Scientist: The surface our nanobody covers on the target, a DUF4177 domain-containing protein, is mostly helix with a stretch of strand alongside, and it mixes hydrophobic side chains with charged ones.

The target sequence is: MAKWEYLVRVFVCDKEDEVAVSYIMQEYPDRDWKELPKYDLLSLEAWLNQCGAEGWELVRLEPVDSVGKNGDLGFIYPQVNTWRHQHLCVFKRPAAAL

The starting nanobody is: QVQLQESGGGLVQAGGSLRLSCAASGTTKTFLWMGWYRQAPGKERELVAGILSNGYALYADSVKGRFTISRDNAKNTVYLQMNSLKPEDTAVYYCAVRPLPIGDGFSRNYYWGQGTQVTVSS

Predicted starting complex, target first:
């Protein structure tokens, strides 16, 4: 019977994160990362690939508007124009695979 | 608790060299990111160089070709070799480490050292 381990995090697609930049430059060395938009999808891809390298399968990726100081999640709706590209991410991996 | 011990700062003449070290204790886990940041008086703290656990290094443009970052994962220690130092390199240099993202997510929670002064005289 399969058992699952879960990881739940809020992630920001932000090229100002030097870890994300390092993975982008490593994978795409011919790109000028300084010319990419702040919320470039390569930062999300880099993070997903890092999680995948550790055996995590993405189950759900959902944009969220904000995280309040009590942890409240604001979900995206059509009139949002200041989205900070925060994502609620849920991953799973087999517990017995380790 | 993770604790960082910086060493190797000091006063040096322009054109000289210094080697900074930062040892992390209080954990056996490998850090995803270990890096050196600097802050000159009246300026914002900036990344100087950082290195991923797999050895990939990222440098600020202002130090490329002069500085070399390296790490020893067995000792949880990061080094910064600073060559051809200029007066503009004068700053407090901070070591910072970031845990593996899976344990803390892809959070930007850094552990910071107290800083070591580097002064480059003209």
């Amino acid at each position: 019977m399969a058992k699952w381990e879960y990881l739940v995090r809020v992630f920001v697609c932000d090229k100002e994160d030097e870890v994300a930049v390092s993975y982008i430059m490593q994978e795409y060395p011919d790109r000028d990362w300084k010319e990419l938009p702040k919320y470039d999808l390569l930062s999300l891809e880099a993070w997903l690939n890092q999680c995948g390298a550790e055996g995590w399968e993405l189950v759900r990726l959902e944009p969220v508007d904000s995280v309040g100081k009590n942890g409240d999640l604001g979900f995206i709706y059509p009139q949002v124009n200041t989205w900070r590209h925060q994502h609620l991410c849920v991953f799973k991996r087999p517990a017995a695979a380790l | 608790q993770v604790q960082l011990q910086e060493s190797g700062g000091g006063l040096v003449q322009a054109g000289g060299s210094l080697r900074l070290s930062c040892a992390a204790s209080g954990t056996t886990k490998t850090f995803l990111w270990m890096g050196w940041y600097r802050q000159a008086p009246g300026k914002e703290r900036e990344l100087v160089a950082g290195i991923l656990s797999n050895g990939y290094a990222l440098y600020a443009d202002s130090v490329k070709g002069r500085f070399t970052i390296s790490r020893d994962n067995a000792k949880n220690t990061v080094y910064l070799q600073m060559n051809s130092l200029k007066p503009e390199d004068t700053a407090v240099y901070y070591c910072a480490v970031r845990p593996l993202p899976i344990g803390d997510g892809f959070s930007r929670n850094y552990y910071w050292g107290q800083g070591t002064q580097v002064t480059v005289s003209s």

Numbering runs sequentially along each chain, with no antibody scheme. What kind of evidence do we have?

Colleague: Every structure is a computed model of the two proteins together, and every outcome is a prediction from such models, with nothing measured.

Scientist: The first mutant changes the binder's Ser53 to Arg and Tyr56 to Phe in CDR2, and Leu100 to Ser in CDR3. How does it fare?

Colleague: It comes out ahead of the start in the prediction and becomes the current lead. Phe56 rests against the target's Ser22, Met25 and Gln26 just as tyrosine does, so the hydroxyl seems dispensable. Positions 53 and 100, previously without stable partners, now graze the target's Glu54. No single edit can take the credit.

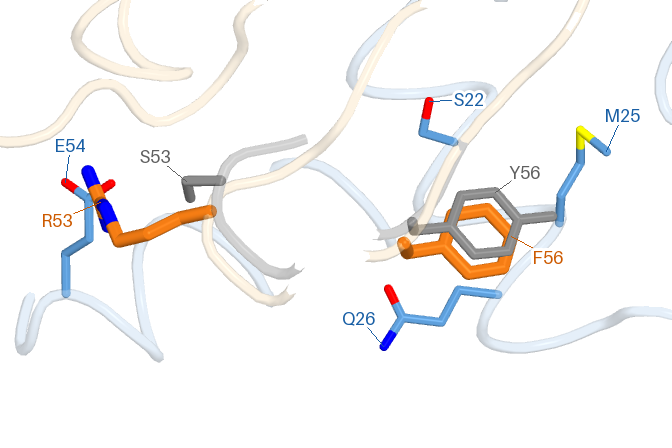
Tyr56 to Phe and Ser53 to Arg, with old side chains gray, new ones orange, and the target's Ser22, Met25, Gln26 and Glu54 blue. In every panel, a dashed line is a polar contact in that particular model; the discussion ignores those that don't recur across predictions.

Scientist: On top of that, what about Leu58 to Arg in CDR2 and Ile102 to Val in CDR3?

Colleague: The prediction puts this mutant ahead, so both edits stay. Arg58 keeps leucine's contacts with the target's Val21 and Met25 and adds a salt bridge to its Glu18. A long aliphatic stem with a charged tip plausibly suits a greasy patch bordered by an acid. Val102 stays against the target's Trp56, and its backbone hydrogen-bonds to target Arg9.

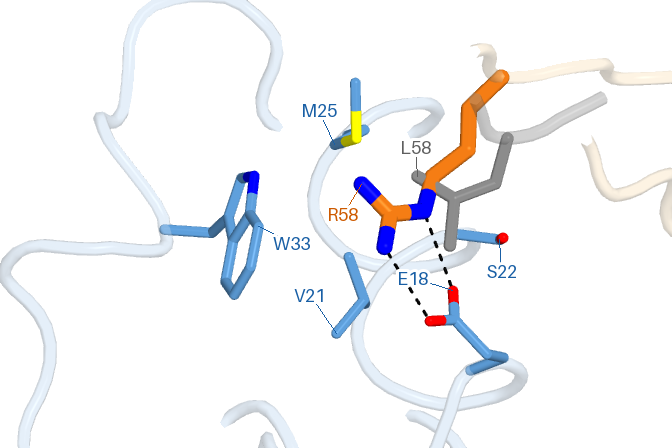
Leu58 to Arg, with the target's Glu18, Val21 and Met25.

Scientist: And Leu32 to Ile in CDR1, Asn54 to Ser in CDR2 and Phe106 to Asp in CDR3?

Colleague: These come out ahead and join the current lead. Ile32 adds the target's Val19 to its contacts with Trp47 and Gln50, and Ser54 preserves a hydrogen bond to target Gln26. The binder's Ser100 gains one to target Glu54. Surprisingly, Asp106 gives up all of phenylalanine's packing, including that on the target's Phe11, Cys51 and Phe91. The contacts don't explain why that loss is tolerated.

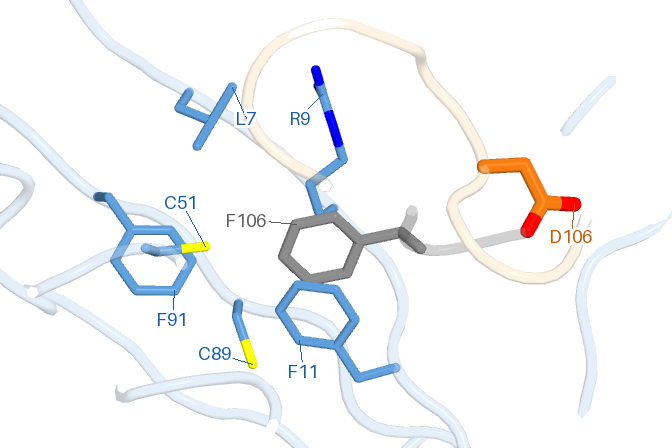
Phe106 to Asp, with the target's Arg9, Phe11, Cys51, Cys89 and Phe91.

Scientist: What happens with Phe56 to Leu, plus Ser107 to Asn and Arg108 to Ile in CDR3?

Colleague: That mutant falls far behind in the prediction. In the current lead, Phe56 covers the target helix around Met25, Ser107 lies against target Trp47, and Arg108 just brushes target Val12. The mutant can't be placed reliably, so its new contacts are unknown.

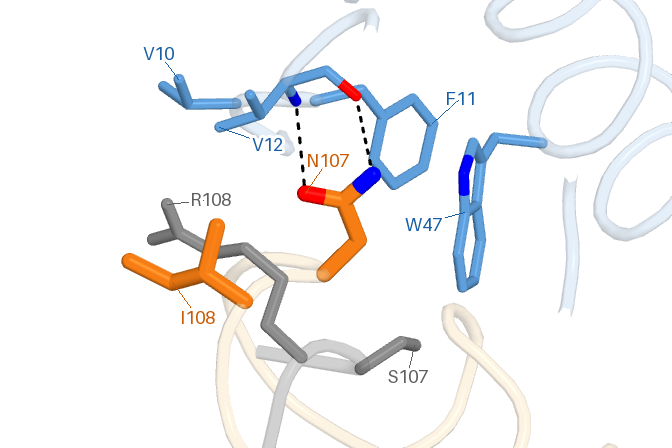
Ser107 to Asn and Arg108 to Ile, with the target's Phe11, Val12 and Trp47.

Scientist: Suppose we change Arg58 to Glu, along with Arg98 to Gly and Arg108 to Glu in CDR3.

Colleague: It comes out far behind, with no trustworthy model of the complex. The edits remove the arginines at 58 and 98 that pair with the target's Glu18 and Asp17, respectively. Bringing acids toward that acidic patch probably trades attraction for repulsion.

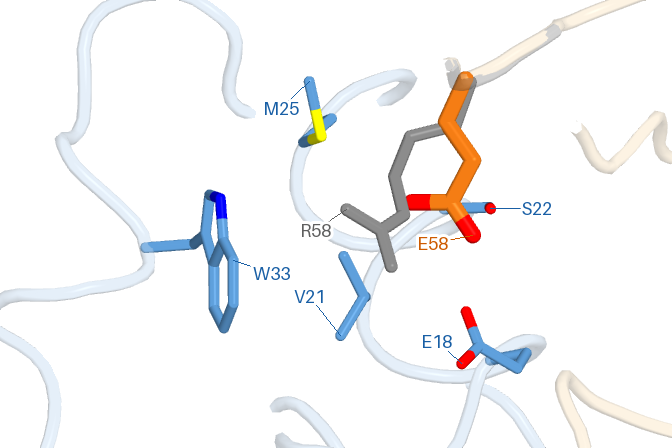
Arg58 to Glu, laid onto the earlier design's pose, with the target's Glu18, Val21 and Met25.

Scientist: How about Phe56 to Arg, with Ser107 to Thr and Tyr110 to Phe in CDR3?

Colleague: Far behind the current lead, says the prediction, and the binding position is uncertain. The CDR3 edits are chemically mild, at residues that meet the target's Trp47 and skim its Glu18. Replacing the ring over target Met25 with a flexible, charged chain looks the likelier cause, though it isn't isolated.

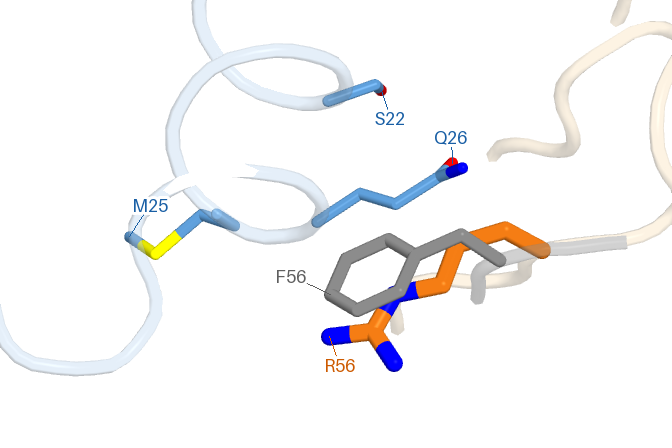
Phe56 to Arg, with the target's Ser22, Met25 and Gln26.

Scientist: What of Phe56 to Tyr, with Arg98 to Asn and Gly105 to Gln in CDR3?

Colleague: This one also lands far behind. Tyr56 keeps the same partners and Gln105 gains contacts with the target's Phe11 and Val12, but the binder shifts. Asn98 loses the salt bridge to target Asp17 and hardly reaches Val19 nearby, which suggests that arginine's charge and length matter there.

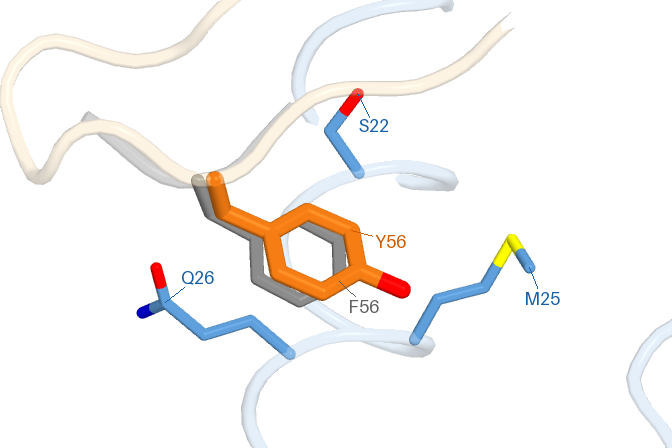
Phe56 to Tyr, with the target's Ser22, Met25 and Gln26.

Scientist: Within CDR3, what do Ser100 to Thr, Gly103 to Arg and Gly105 to Arg do?

Colleague: They leave the mutant far behind in the prediction. Thr100 still touches the target's Glu54 but loses the hydrogen bond. Both glycines lie lightly against target Arg9, whereas neither arginine finds a lasting partner, perhaps because like charges repel.

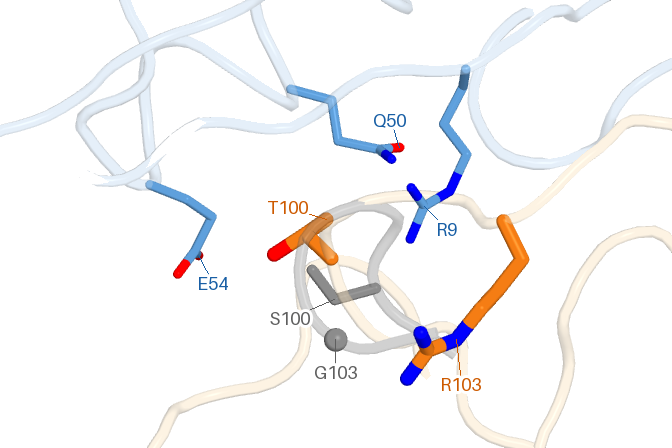
Ser100 to Thr and Gly103 to Arg, with the target's Arg9, Gln50 and Glu54.

Scientist: And Ser54 to Pro, with Val102 to Ile and Asp104 to Asn in CDR3?

Colleague: That combination comes out behind by a wide margin. Proline, which can't donate a hydrogen bond, loses serine's link to the target's Gln26. Ile102 leaves the target's Leu7, Cys51, Glu54 and Trp56, where valine sits in the current lead, for a backbone bond to its Trp47. Asn104 swaps a bond to target Arg9 for contacts with Phe11 and Val12. The new contacts apparently don't compensate.

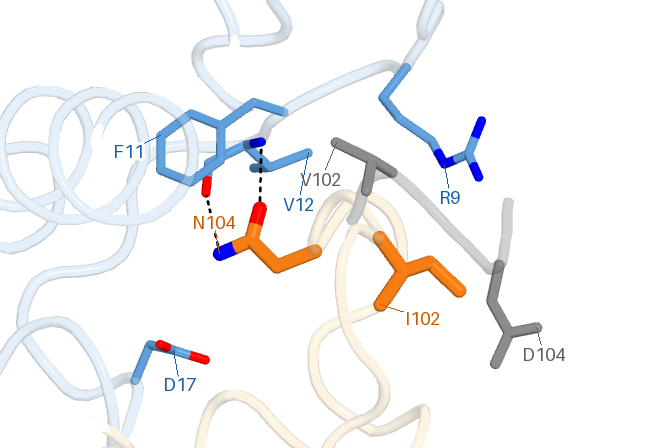
Val102 to Ile and Asp104 to Asn, with the old binder laid onto the new pose, and the target's Arg9, Phe11 and Val12.

Scientist: Where do Ile32 to Tyr, Ser54 to Thr and Arg58 to Ser take us?

Colleague: Far behind in the prediction. Thr54 keeps the bond to the target's Gln26, but the bulkier Tyr32 no longer meets target Trp47. Short, neutral Ser58 retains only the target's Met25, losing Val21 and the Glu18 salt bridge. The losses at either position could account for it.

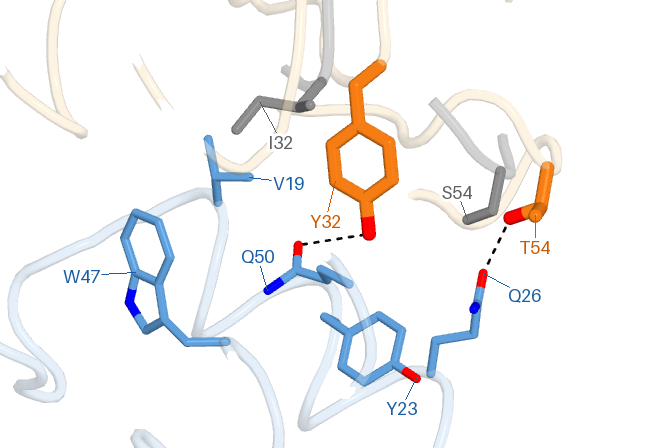
Ile32 to Tyr and Ser54 to Thr, with the target's Val19, Gln26, Trp47 and Gln50.

Scientist: Consider Arg58 to Trp, with Arg98 to Phe and Pro101 to Asn in CDR3.

Colleague: The mutant comes out far behind and has no dependable placement. Aromatic rings can't replace the salt bridges to the target's Glu18 and Asp17. Also gone is Pro101, which nestles among the target's Phe11, Trp47, Gln50 and Cys51 while its backbone bonds to Arg9.

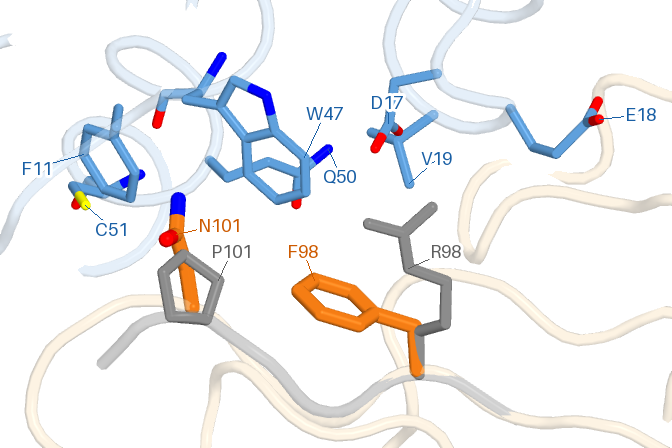
Pro101 to Asn and Arg98 to Phe, laid onto the earlier design's pose, with the target's Phe11, Asp17, Val19 and Trp47.

Scientist: What about Pro101 to Arg and Gly105 to Pro?

Colleague: The prediction places that pair far behind too. Pro105 picks up the target's Phe11, but Arg101 forfeits proline's packing and puts a positive charge near target Arg9, and the binder shifts. I infer that a compact, rigid, uncharged residue fits position 101 better.

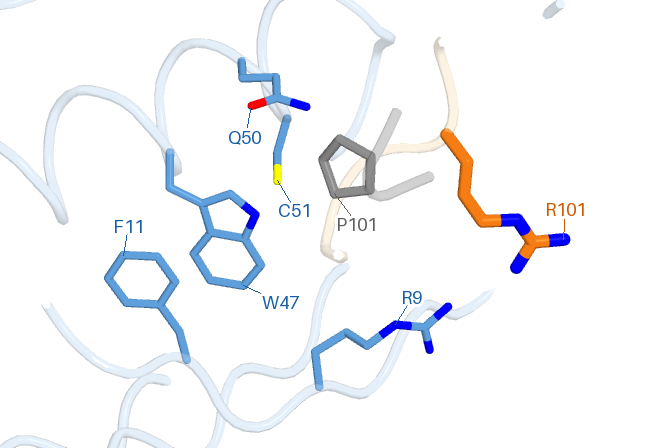
Pro101 to Arg, with the target's Arg9, Phe11, Trp47, Gln50 and Cys51.

Scientist: How do Thr30 to Asn in CDR1 and Tyr110 to Ile fare?

Colleague: They come out ahead in the prediction, and this mutant becomes the current lead. Where threonine has no consistent partner, Asn30 hydrogen-bonds to the target's Glu54, although the binder's Arg53 loses a salt bridge to that same residue. Ile110 gives up tyrosine's faint contact with target Glu18. The amide's longer reach may help, but the two edits can't be separated.

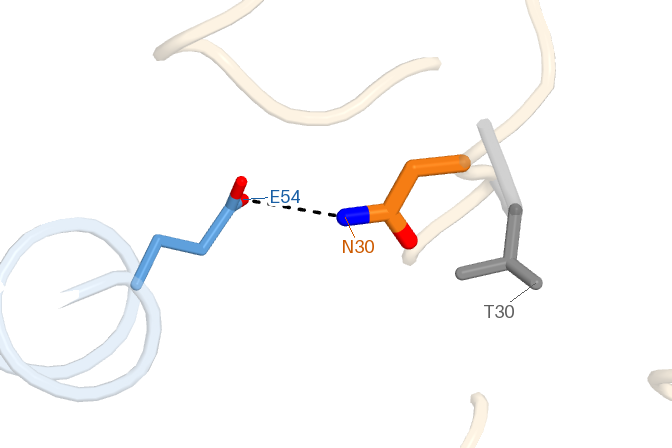
Thr30 to Asn, with the target's Glu54.

Scientist: From there, what about Asn30 to Tyr and Phe56 to Leu?

Colleague: That mutant ends up far behind, without a reliable binding position. It removes both the amide bonded to the target's Glu54 and the ring against its Ser22, Met25 and Gln26. Every mutant lacking an aromatic residue at 56 has been this hard to place, hinting that a flat ring helps seat the binder.

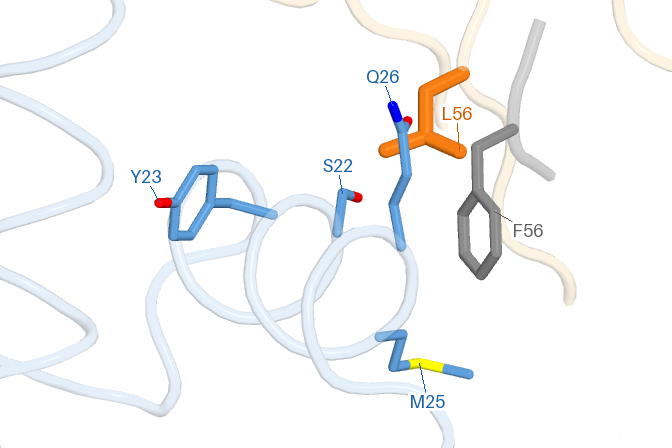
Phe56 to Leu, with the target's Ser22, Tyr23, Met25 and Gln26.

Scientist: And Asn30 to Ala, Ser54 to Asn and Ser100 to Tyr?

Colleague: In the prediction, they come out far behind. Asn54 bonds to the target's Gln50 as well as Gln26, but positions 30 and 100 both lose their bonds to target Glu54. Tyr100 lies instead against the target's Arg9 and Trp47, and the binder moves, possibly to accommodate the ring.

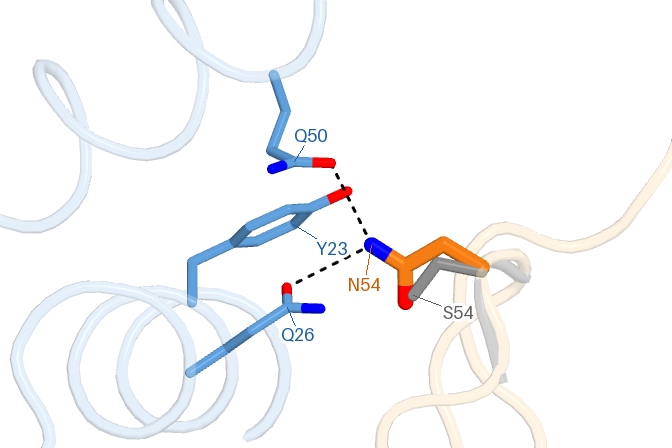
Ser54 to Asn, with the old binder laid onto the new pose, and the target's Tyr23, Gln26 and Gln50.

Scientist: What follows from Ser100 to Gln and Gly103 to Val?

Colleague: A mutant predicted to be far behind the current lead. Gln100 exchanges the bond to the target's Glu54 for contact with its Arg9, which Val103 no longer brushes as glycine does. The binder shifts, and its Ile32 leaves target Trp47 and Gln50. Small residues seem to suit this stretch.

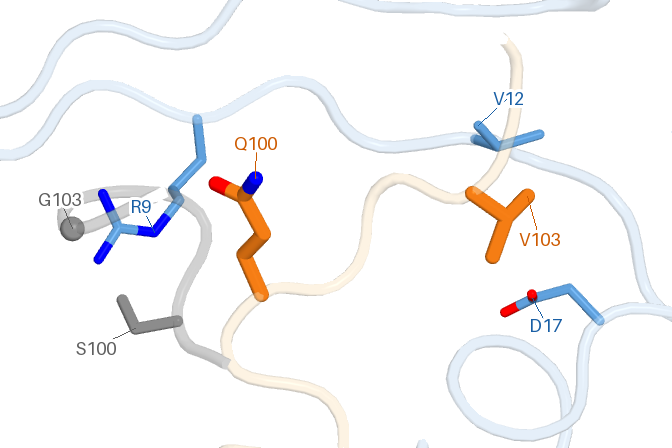
Gly103 to Val and Ser100 to Gln, with the old binder laid onto the new pose, and the target's Arg9, Val12 and Asp17.

Scientist: Which design is best overall?

Colleague: The current lead, carrying Thr30 to Asn, Leu32 to Ile, Ser53 to Arg, Asn54 to Ser, Tyr56 to Phe, Leu58 to Arg, Leu100 to Ser, Ile102 to Val, Phe106 to Asp and Tyr110 to Ile. It comes out far ahead of the start in the prediction, with moderate confidence in its modeled interface.

Its sequence is: QVQLQESGGGLVQAGGSLRLSCAASGTTKNFIWMGWYRQAPGKERELVAGILRSGFARYADSVKGRFTISRDNAKNTVYLQMNSLKPEDTAVYYCAVRPSPVGDGDSRNIYWGQGTQVTVSS

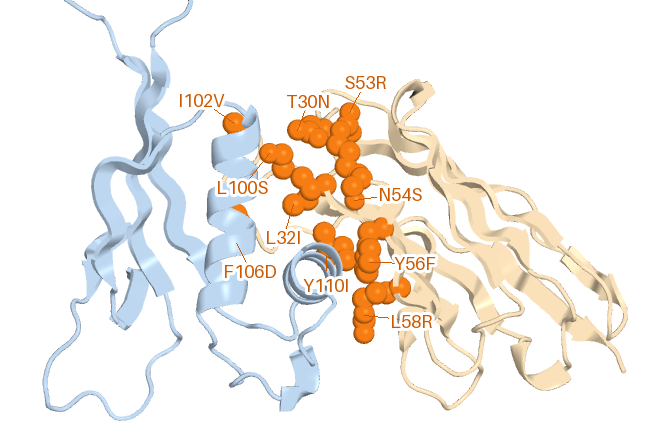
The whole final complex, with the target pale blue, the binder pale orange, and side chains that differ from the start as orange spheres.

Scientist: So what does this target want from a binder?

Colleague: Since the edits come in groups, each preference is an inference. The predictions favor arginines at binder positions 58 and 98 to pair with the target's Glu18 and Asp17, and an aromatic ring at 56 over its Met25. They favor compact hydrophobic residues, Ile32, Pro101 and Val102, against the surface around target Trp47 and Trp56. Small polar side chains supply hydrogen bonds: Asn30 and Ser100 to target Glu54, and Ser54 to target Gln26. They disfavor removing those arginines or that ring, enlarging position 100, and bringing positive charge in CDR3 near the target's Arg9.